On the DNA-binding transcriptional regulator Cro from Burkholderiales, the nanobody described here covered a largely helical surface, together with the N-terminus and a proline-rich loop. All structures and effects on binding were computed predictions, not laboratory measurements.

Target sequence: MTIRKTEAIEMLGGSTREVAAALGVSYQAVDKWPDVLSDKVADRVLAAWTRRNVEGLPPPFAKSASQPQSGQEAVHG

Starting nanobody: QVQLVESGGGLVQAGGSLRLSCAASGFTDSVYVMAWFRRAPGKEREFVAYIIVSSGRTEYTDSVKGRFTISRDHAKNTVSLQMNSLRPEDTAVYYCAKFSPIGPKAPQYWGQGTRVTVSA

A model of the two together, with the target as the first chain:
């Protein structure tokens, strides 16, 4: 599976500057990326996204064992 | 439609082991993350481990490092959590989750959970 530069930018904040900060690289390094990322760069993008979006995700069922909640995390088919 | 079905939960004594499995189906994307979360009685659901399916990269919350191992089955659509050296603090409902970074709003999917009880 391939990741495009435009997808990586959306994943990591919506701008080249934000992507560069997330990956710890210069703005110019990101700016020069090809339209389709190499496997190595794609892996770094995924790892950065995952740290932000999975490790930091607050749980949807924080306090209520006796009262089911709708609208927390949705099962989407 | 996306379906996640956990299995392997149960009652085990402290120091014991369990292996949880998550059967995942109903999607065609190849870039995604599978994760385990848990919710202990009276507490918020917390992150346990993830695997980035395309690369096999894994990460764990500190309290389970060295004791739990997340892995992907060669059958592709099954992710497992091997839990060793279990402690009473590991008692929780364990949830499998799928995170899709590409797509509208980066959708997330959750299983119904499997209960793990670790007795002293």
């Amino acid at each position: 599976m391939t990741i495009r530069k435009t997808e990586a930018i959306e994943m990591l904040g919506g701008s080249t500057r934000e992507v560069a900060a997330a990956l710890g690289v210069s703005y110019q390094a990101v700016d020069k990326w090809p339209d389709v990322l190499s496997d190595k760069v794609a892996d770094r993008v995924l790892a950065a996204w995952t740290r932000r979006n999975v490790e930091g995700l607050p749980p949807p069922f924080a306090k209520s064992a006796s009262q089911p909640q709708s609208g927390q995390e949705a099962v989407h088919g | 439609q996306v379906q996640l079905v956990e299995s392997g939960g149960g009652l085990v004594q402290a120091g014991g082991s369990l292996r949880l499995s998550c059967a995942a189906s109903g999607f065609t994307d190849s870039v995604y993350v599978m994760a385990w979360f848990r919710r202990a009685p009276g507490k918020e659901r917390e992150f346990v481990a993830y695997i980035i399916v395309s690369s096999g990269r894994t990460e764990y919350t500190d309290s389970v490092k060295g004791r739990f191992t997340i892995s992907r089955d060669h059958a592709k659509n099954t992710v497992s959590l091997q839990m060793n050296s279990l402690r009473p603090e590991d008692t929780a409902v364990y949830y499998c989750a799928k995170f899709s970074p590409i797509g509208p709003k980066a959708p997330q999917y959750w299983g119904q959970g499997t209960r793990v009880t670790v007795s002293a």

Residues are numbered sequentially along each chain, not by an antibody convention. Each variant was made from, and compared with, the parent sequence, meaning the best design up to that point.

## Variant 1: F99L+S100V

F99L+S100V, in CDR3, gave a gain in predicted affinity. Binder Phe99 had rested against target Trp49, Val54 and Leu57, whereas Leu99 kept only Trp49, which position 100 grazed both before and after. The pose shifted, and binder Glu59 formed a salt bridge with target Arg51 that may have outweighed the lost packing. Both mutations were carried forward, their separate contributions unknown.

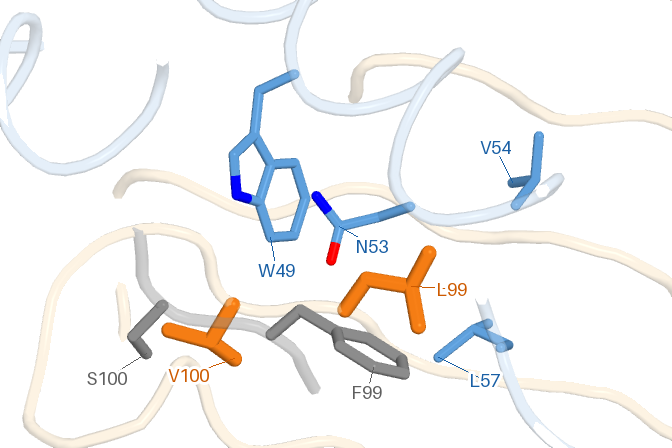
F99L+S100V is shown with target Trp49, Asn53, Val54 and Leu57, with old side chains gray, new ones orange and target residues blue. Dashes in these pictures mark polar contacts in a single prediction; only those that persist from model to model count as bonds in the text.

## Variant 2: E59L+I102T

With E59L+I102T, the nanobody was predicted to bind more loosely than the parent sequence. In CDR2, Leu59 still touched target Arg51 but could not form the salt bridge. In CDR3, Thr102 gave up isoleucine's contact with target Glu7 and only brushed Glu10. New CDR3 contacts with target Trp49 and Asn53 apparently did not compensate, and the pair was dropped.

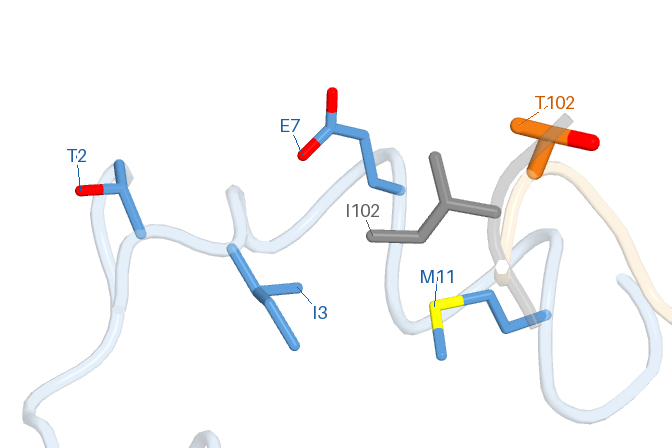
I102T is shown with target Thr2, Ile3, Glu7 and Met11.

## Variant 3: L99I+K105R

CDR3 was modified through L99I+K105R, and modelled affinity fell sharply. Binder Leu99 had contacted target Trp49, and binder Lys105 target Glu73. The variant could not be placed reliably on the target, so contacts could not explain why such conservative mutations cost so much. Neither was kept.

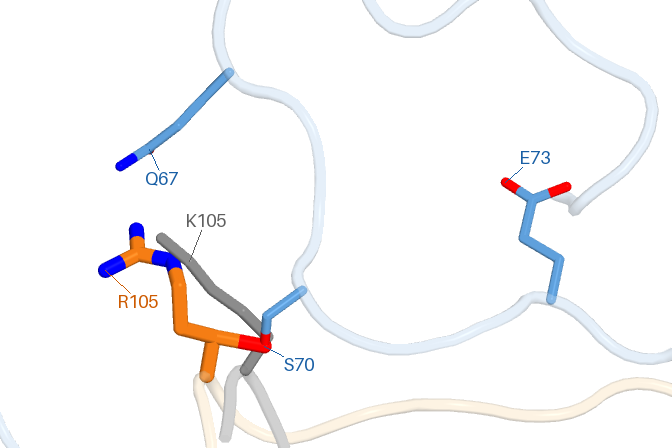
K105R is shown with target Gln67, Ser70 and Glu73.

## Variant 4: S54A

The S54A mutation in CDR2 proved beneficial for predicted binding. Ser54 had only skimmed target Met1 and Leu46, whereas Ala54 settled against Met1, plausibly because a methyl group suits this nonpolar patch better than a hydroxyl. In the adjusted pose, binder Val33, Ile52 and Trp110 gained contacts with target Leu46, Met1 and Phe61, respectively. S54A joined the parent sequence.

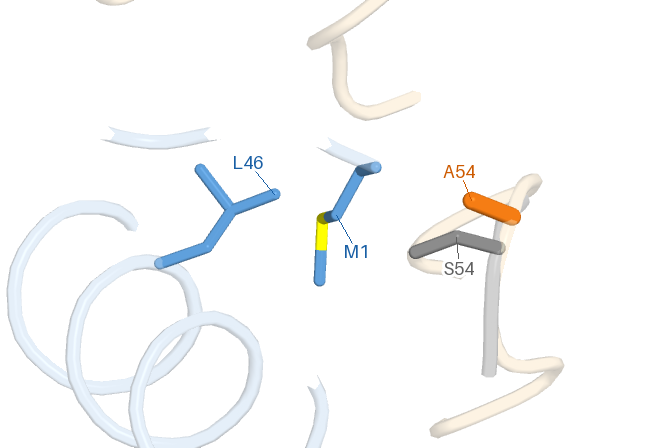
S54A is shown with target Met1 and Leu46.

## Variant 5: P101E+I102V

P101E+I102V brought a large loss of predicted affinity. In CDR3, Pro101 had nestled against target Met11, Leu46 and Trp49, and Ile102 against target Glu7. No dependable pose emerged for the variant, which was discarded. Placing a charge in that hydrophobic cluster and losing proline's rigidity were plausible costs, although P101E was not tested alone.

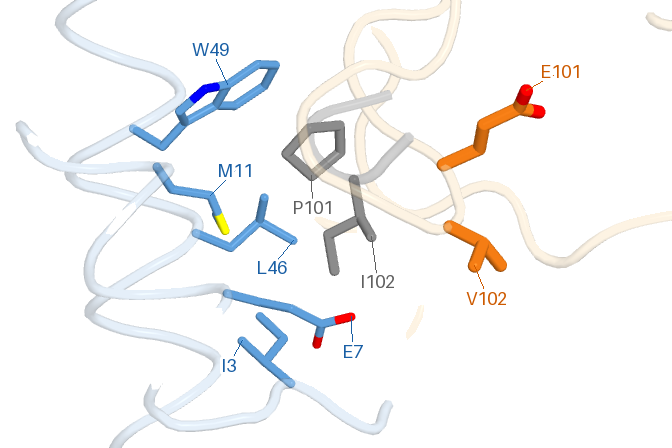
P101E+I102V is laid onto the earlier design's pose, beside target Ile3, Glu7, Met11, Leu46 and Trp49.

## Variant 6: Y32F+E59F

With Y32F+E59F, binding was expected to be weaker than that of the parent sequence, which was retained. CDR1 position 32 stayed in marginal contact with target Leu46. Binder Phe59 lay against target Arg51 without the salt bridge, suggesting that packing was a poor substitute for charge pairing, even with new contacts to target Leu57 and Pro58 elsewhere.

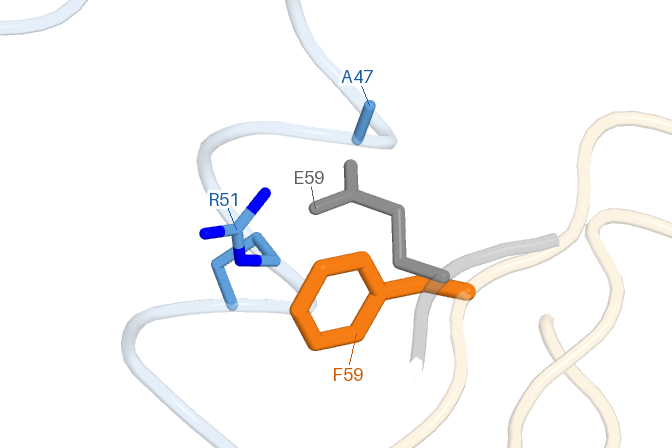
E59F is shown with target Ala47 and Arg51.

## Variant 7: R57N

When CDR2 was altered by R57N, computed affinity dropped steeply. Arg57 had lain across target Asp43 and Ala47 and formed a salt bridge with Asp43, whereas the shorter, neutral Asn57 offered Asp43 only a hydrogen bond. The mutation removed a positive charge close to target Arg51, but the bridge from binder Glu59 to Arg51 disappeared too. Losing both ion pairs probably outweighed any relief of repulsion, and Arg57 stayed.

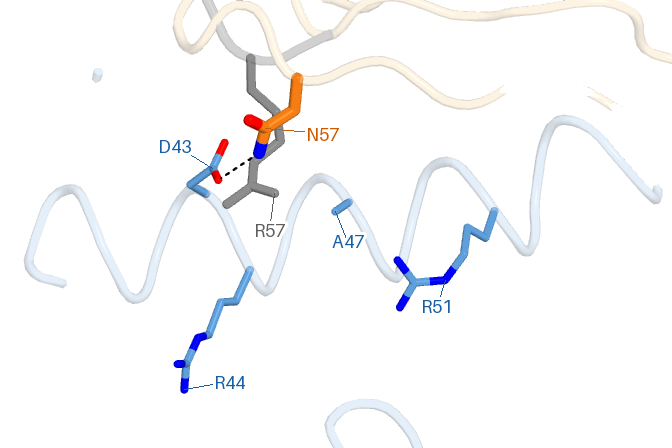
R57N is shown with target Asp43, Arg44, Ala47 and Arg51.

## Variant 8: S30D+A54G

The S30D+A54G variant was strongly detrimental to predicted binding and was set aside. Binder Ser30 had grazed target Met1 and binder Ala54 had packed against it, but neither replacement held a stable contact. Binder Ile52 also lost Met1. Removing the alanine methyl may have loosened this patch, although the two mutations were not separated.

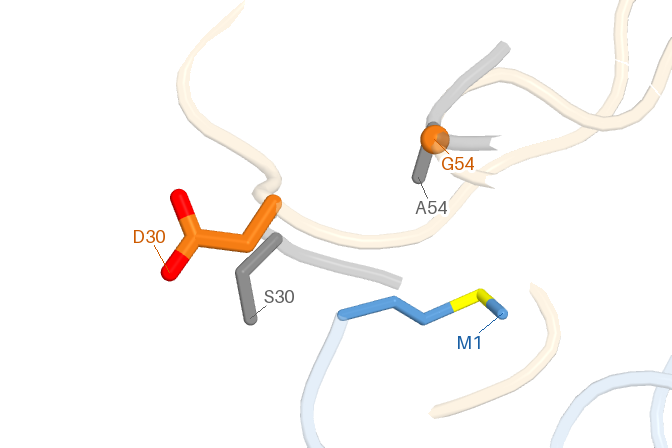
S30D+A54G is shown with target Met1.

## Variant 9: S30D+Q108E

S30D+Q108E yielded a gain in modelled affinity, and both mutations were adopted. Asp30 in CDR1 lightly touched target Met1 and Thr2. CDR3 position 108, previously without a lasting contact, brushed target Ser70 and Gln72, while binder Trp110 lost target Phe61. These faint contacts did not explain the gain. Since S30D was tolerated here, A54G became the likelier cause of the preceding loss.

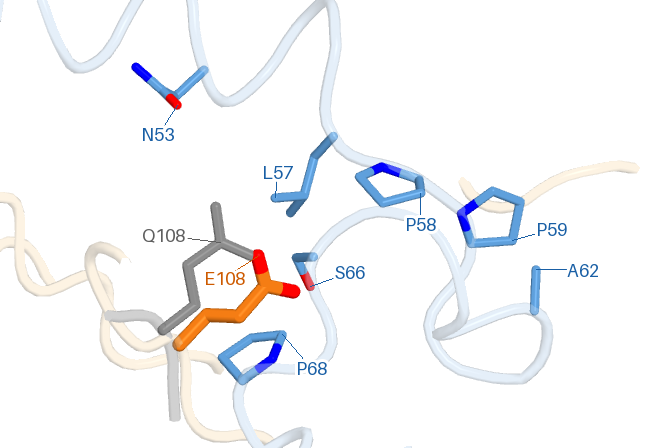
Q108E is shown with target residues including Asn53, Leu57, Pro58 and Pro59.

## Variant 10: V31F+Y109H

With V31F+Y109H, the nanobody was predicted to bind far more loosely, and neither mutation was kept. In CDR1, Phe31 preserved valine's contacts with target Met1, Ile3 and Leu46 and added Thr2, but binder Ile52 lost Met1. In CDR3, His109 lacked tyrosine's contact with target Gly71. Either crowding at position 31 or the change at 109 could have been responsible.

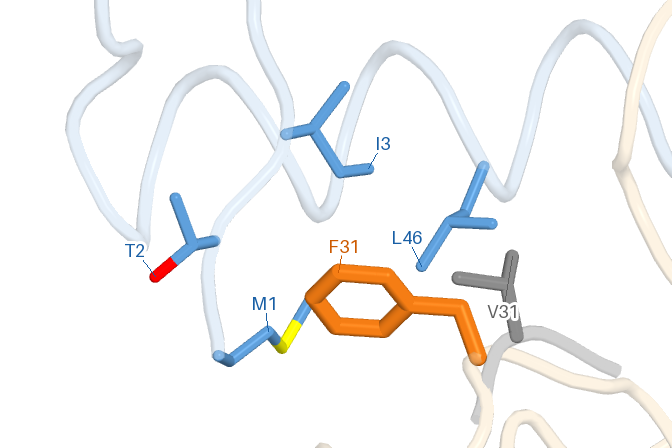
V31F is shown with target Met1, Thr2, Ile3 and Leu46.

## Variant 11: P107E

CDR3 was modified through P107E, and predicted affinity rose. Neither Pro107 nor Glu107 engaged the target persistently, so the effect was probably indirect. Removing proline's backbone constraint may have let the loop resettle: binder Gly103 and Pro104 gained backbone hydrogen bonds to target Trp49, while binder Ile102 left target Glu7 and Met11. Binder Asp30 also came to rest on target Met1. P107E was carried forward.

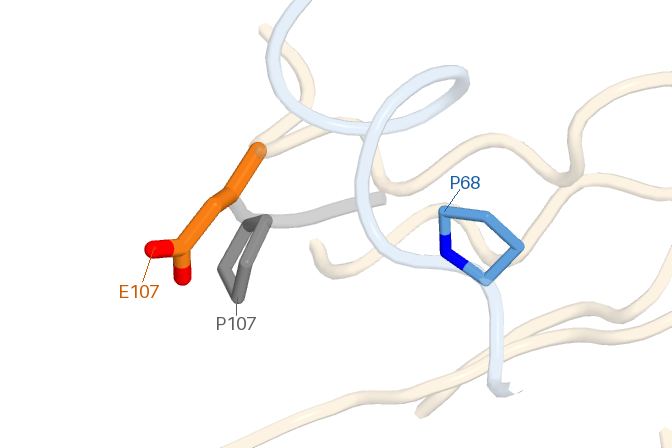
P107E is shown with target Pro68.

## Variant 12: V31W+Y109H

The V31W+Y109H variant was detrimental to computed binding and was dropped. Binder Trp31 kept valine's partners and also reached target Ala42 and Asp43, while binder position 109 had no stable contact before or after. However, binder Asp30 lost its hydrogen bond to the backbone of target Thr2, and binder Ile52 lost target Met1. The large ring seemed to gain contacts at its neighbours' expense.

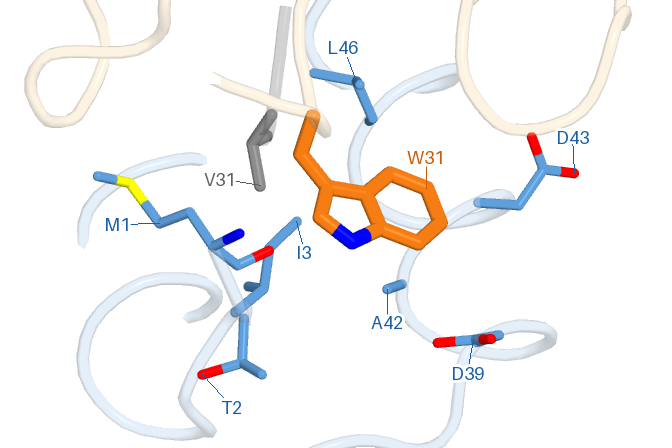
V31W is shown with target Met1, Thr2, Ile3, Ala42, Asp43 and Leu46, with the old binder laid onto the new pose.

## Variant 13: V31Y

V31Y produced a large loss of predicted affinity. Binder Tyr31 touched target Met1 and Ile3 but no longer Leu46, and binder Asp30 lost its hold on target Met1 and Thr2. This single mutation supported the inference that aromatic rings fit poorly here, although size alone could not explain the milder loss in the tryptophan variant. Val31 remained.

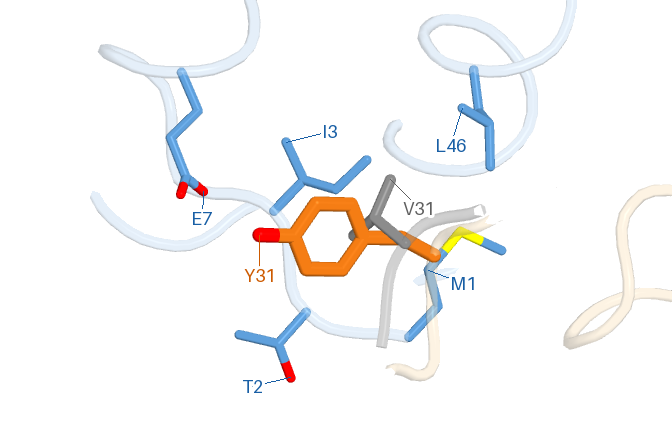
V31Y is shown with target Met1, Thr2, Ile3, Glu7 and Leu46, with the old binder laid onto the new pose.

## Variant 14: S55K+E59W

With S55K+E59W, both in CDR2, modelled binding was weaker than that of the parent sequence. Lys55 touched target Asp43 but lost serine's hydrogen bond and formed no salt bridge in its place. Trp59 spread over target Arg51, Pro68 and Gln69 while forfeiting the ion pair with Arg51. Added packing apparently could not replace these polar interactions, and the variant was discarded.

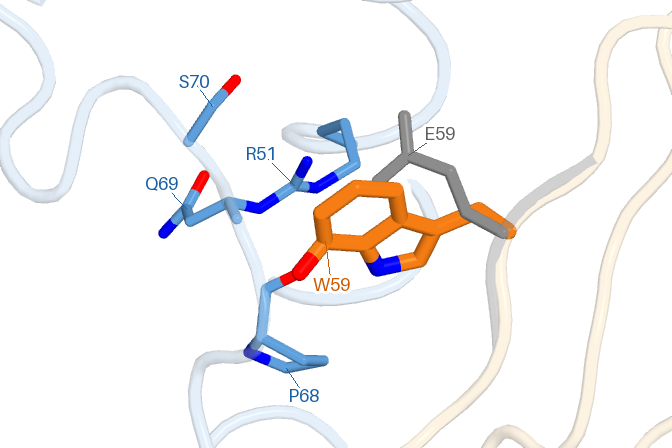
E59W is shown with target Arg51, Pro68, Gln69 and Ser70, with the old binder laid onto the new pose.

## Variant 15: L99M+V100L

When CDR3 was altered by L99M+V100L, predicted affinity fell markedly. Met99 extended beyond target Trp49 to Asn53 and Val54, and Leu100, like valine, only grazed Trp49. The pose shifted, but the contacts did not account for the loss. The parent sequence was unchanged.

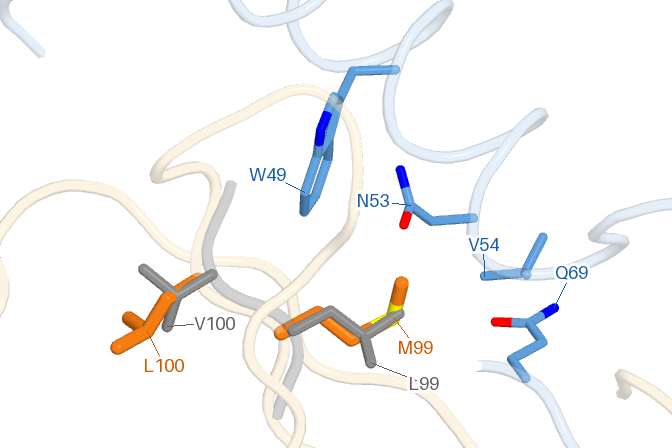
L99M+V100L is shown with target Trp49, Asn53, Val54 and Gln69, with the old binder laid onto the new pose.

## Variant 16: G103L

The G103L mutation in CDR3 was unfavorable for predicted binding and was not kept. Leu103 reached target Glu10 but lost glycine's backbone hydrogen bond to target Trp49, and binder Pro104 lost its bonds to target Trp49 and Asn53. Glycine probably permitted a loop shape that leucine could not easily adopt.

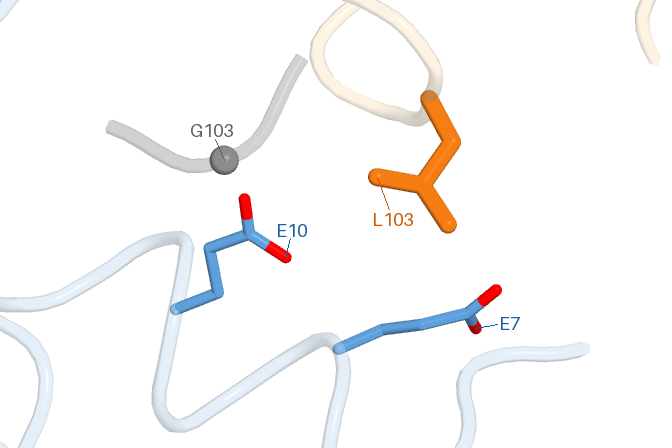
G103L is shown with target Glu7 and Glu10, with the old binder laid onto the new pose.

## Final design and target preferences

Variant 11 was the best overall, with predicted binding far better than that of the starting nanobody. It carried S30D+S54A+F99L+S100V+P107E+Q108E.

Final sequence: QVQLVESGGGLVQAGGSLRLSCAASGFTDDVYVMAWFRRAPGKEREFVAYIIVASGRTEYTDSVKGRFTISRDHAKNTVSLQMNSLRPEDTAVYYCAKLVPIGPKAEEYWGQGTRVTVSA

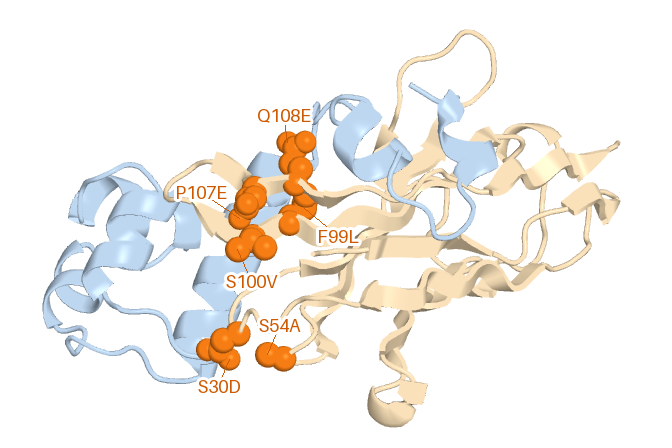
The whole final complex is shown with the target pale blue, the binder pale orange and side chains that differ from the start as orange spheres.

The predictions favored compact nonpolar side chains against target Met1, Ile3 and Leu46, a patch covered by binder Val31, Val33, Ile52 and Ala54. Beside it they favored matched polar partners, with binder Ser55 and Arg57 facing target Asp43, and binder Glu59 facing target Arg51. Around target Trp49, the preferred CDR3 had Leu99, Pro101 and backbone hydrogen bonds from Gly103 and Pro104, with glutamate rather than proline at 107. Framework Phe37, Phe47 and Trp110, which were never varied, covered target Val54, Leu57 and the adjoining prolines.

Single mutations argued against binder Tyr31, Asn57 and Leu103. Paired mutations argued, less directly, against other aromatics at 31, glycine at 54, uncharged residues at 59, isoleucine or methionine at 99 and glutamate at 101. Overall, the predictions favored preserving the salt bridges and backbone hydrogen bonds over enlarging side chains to reach more of the target.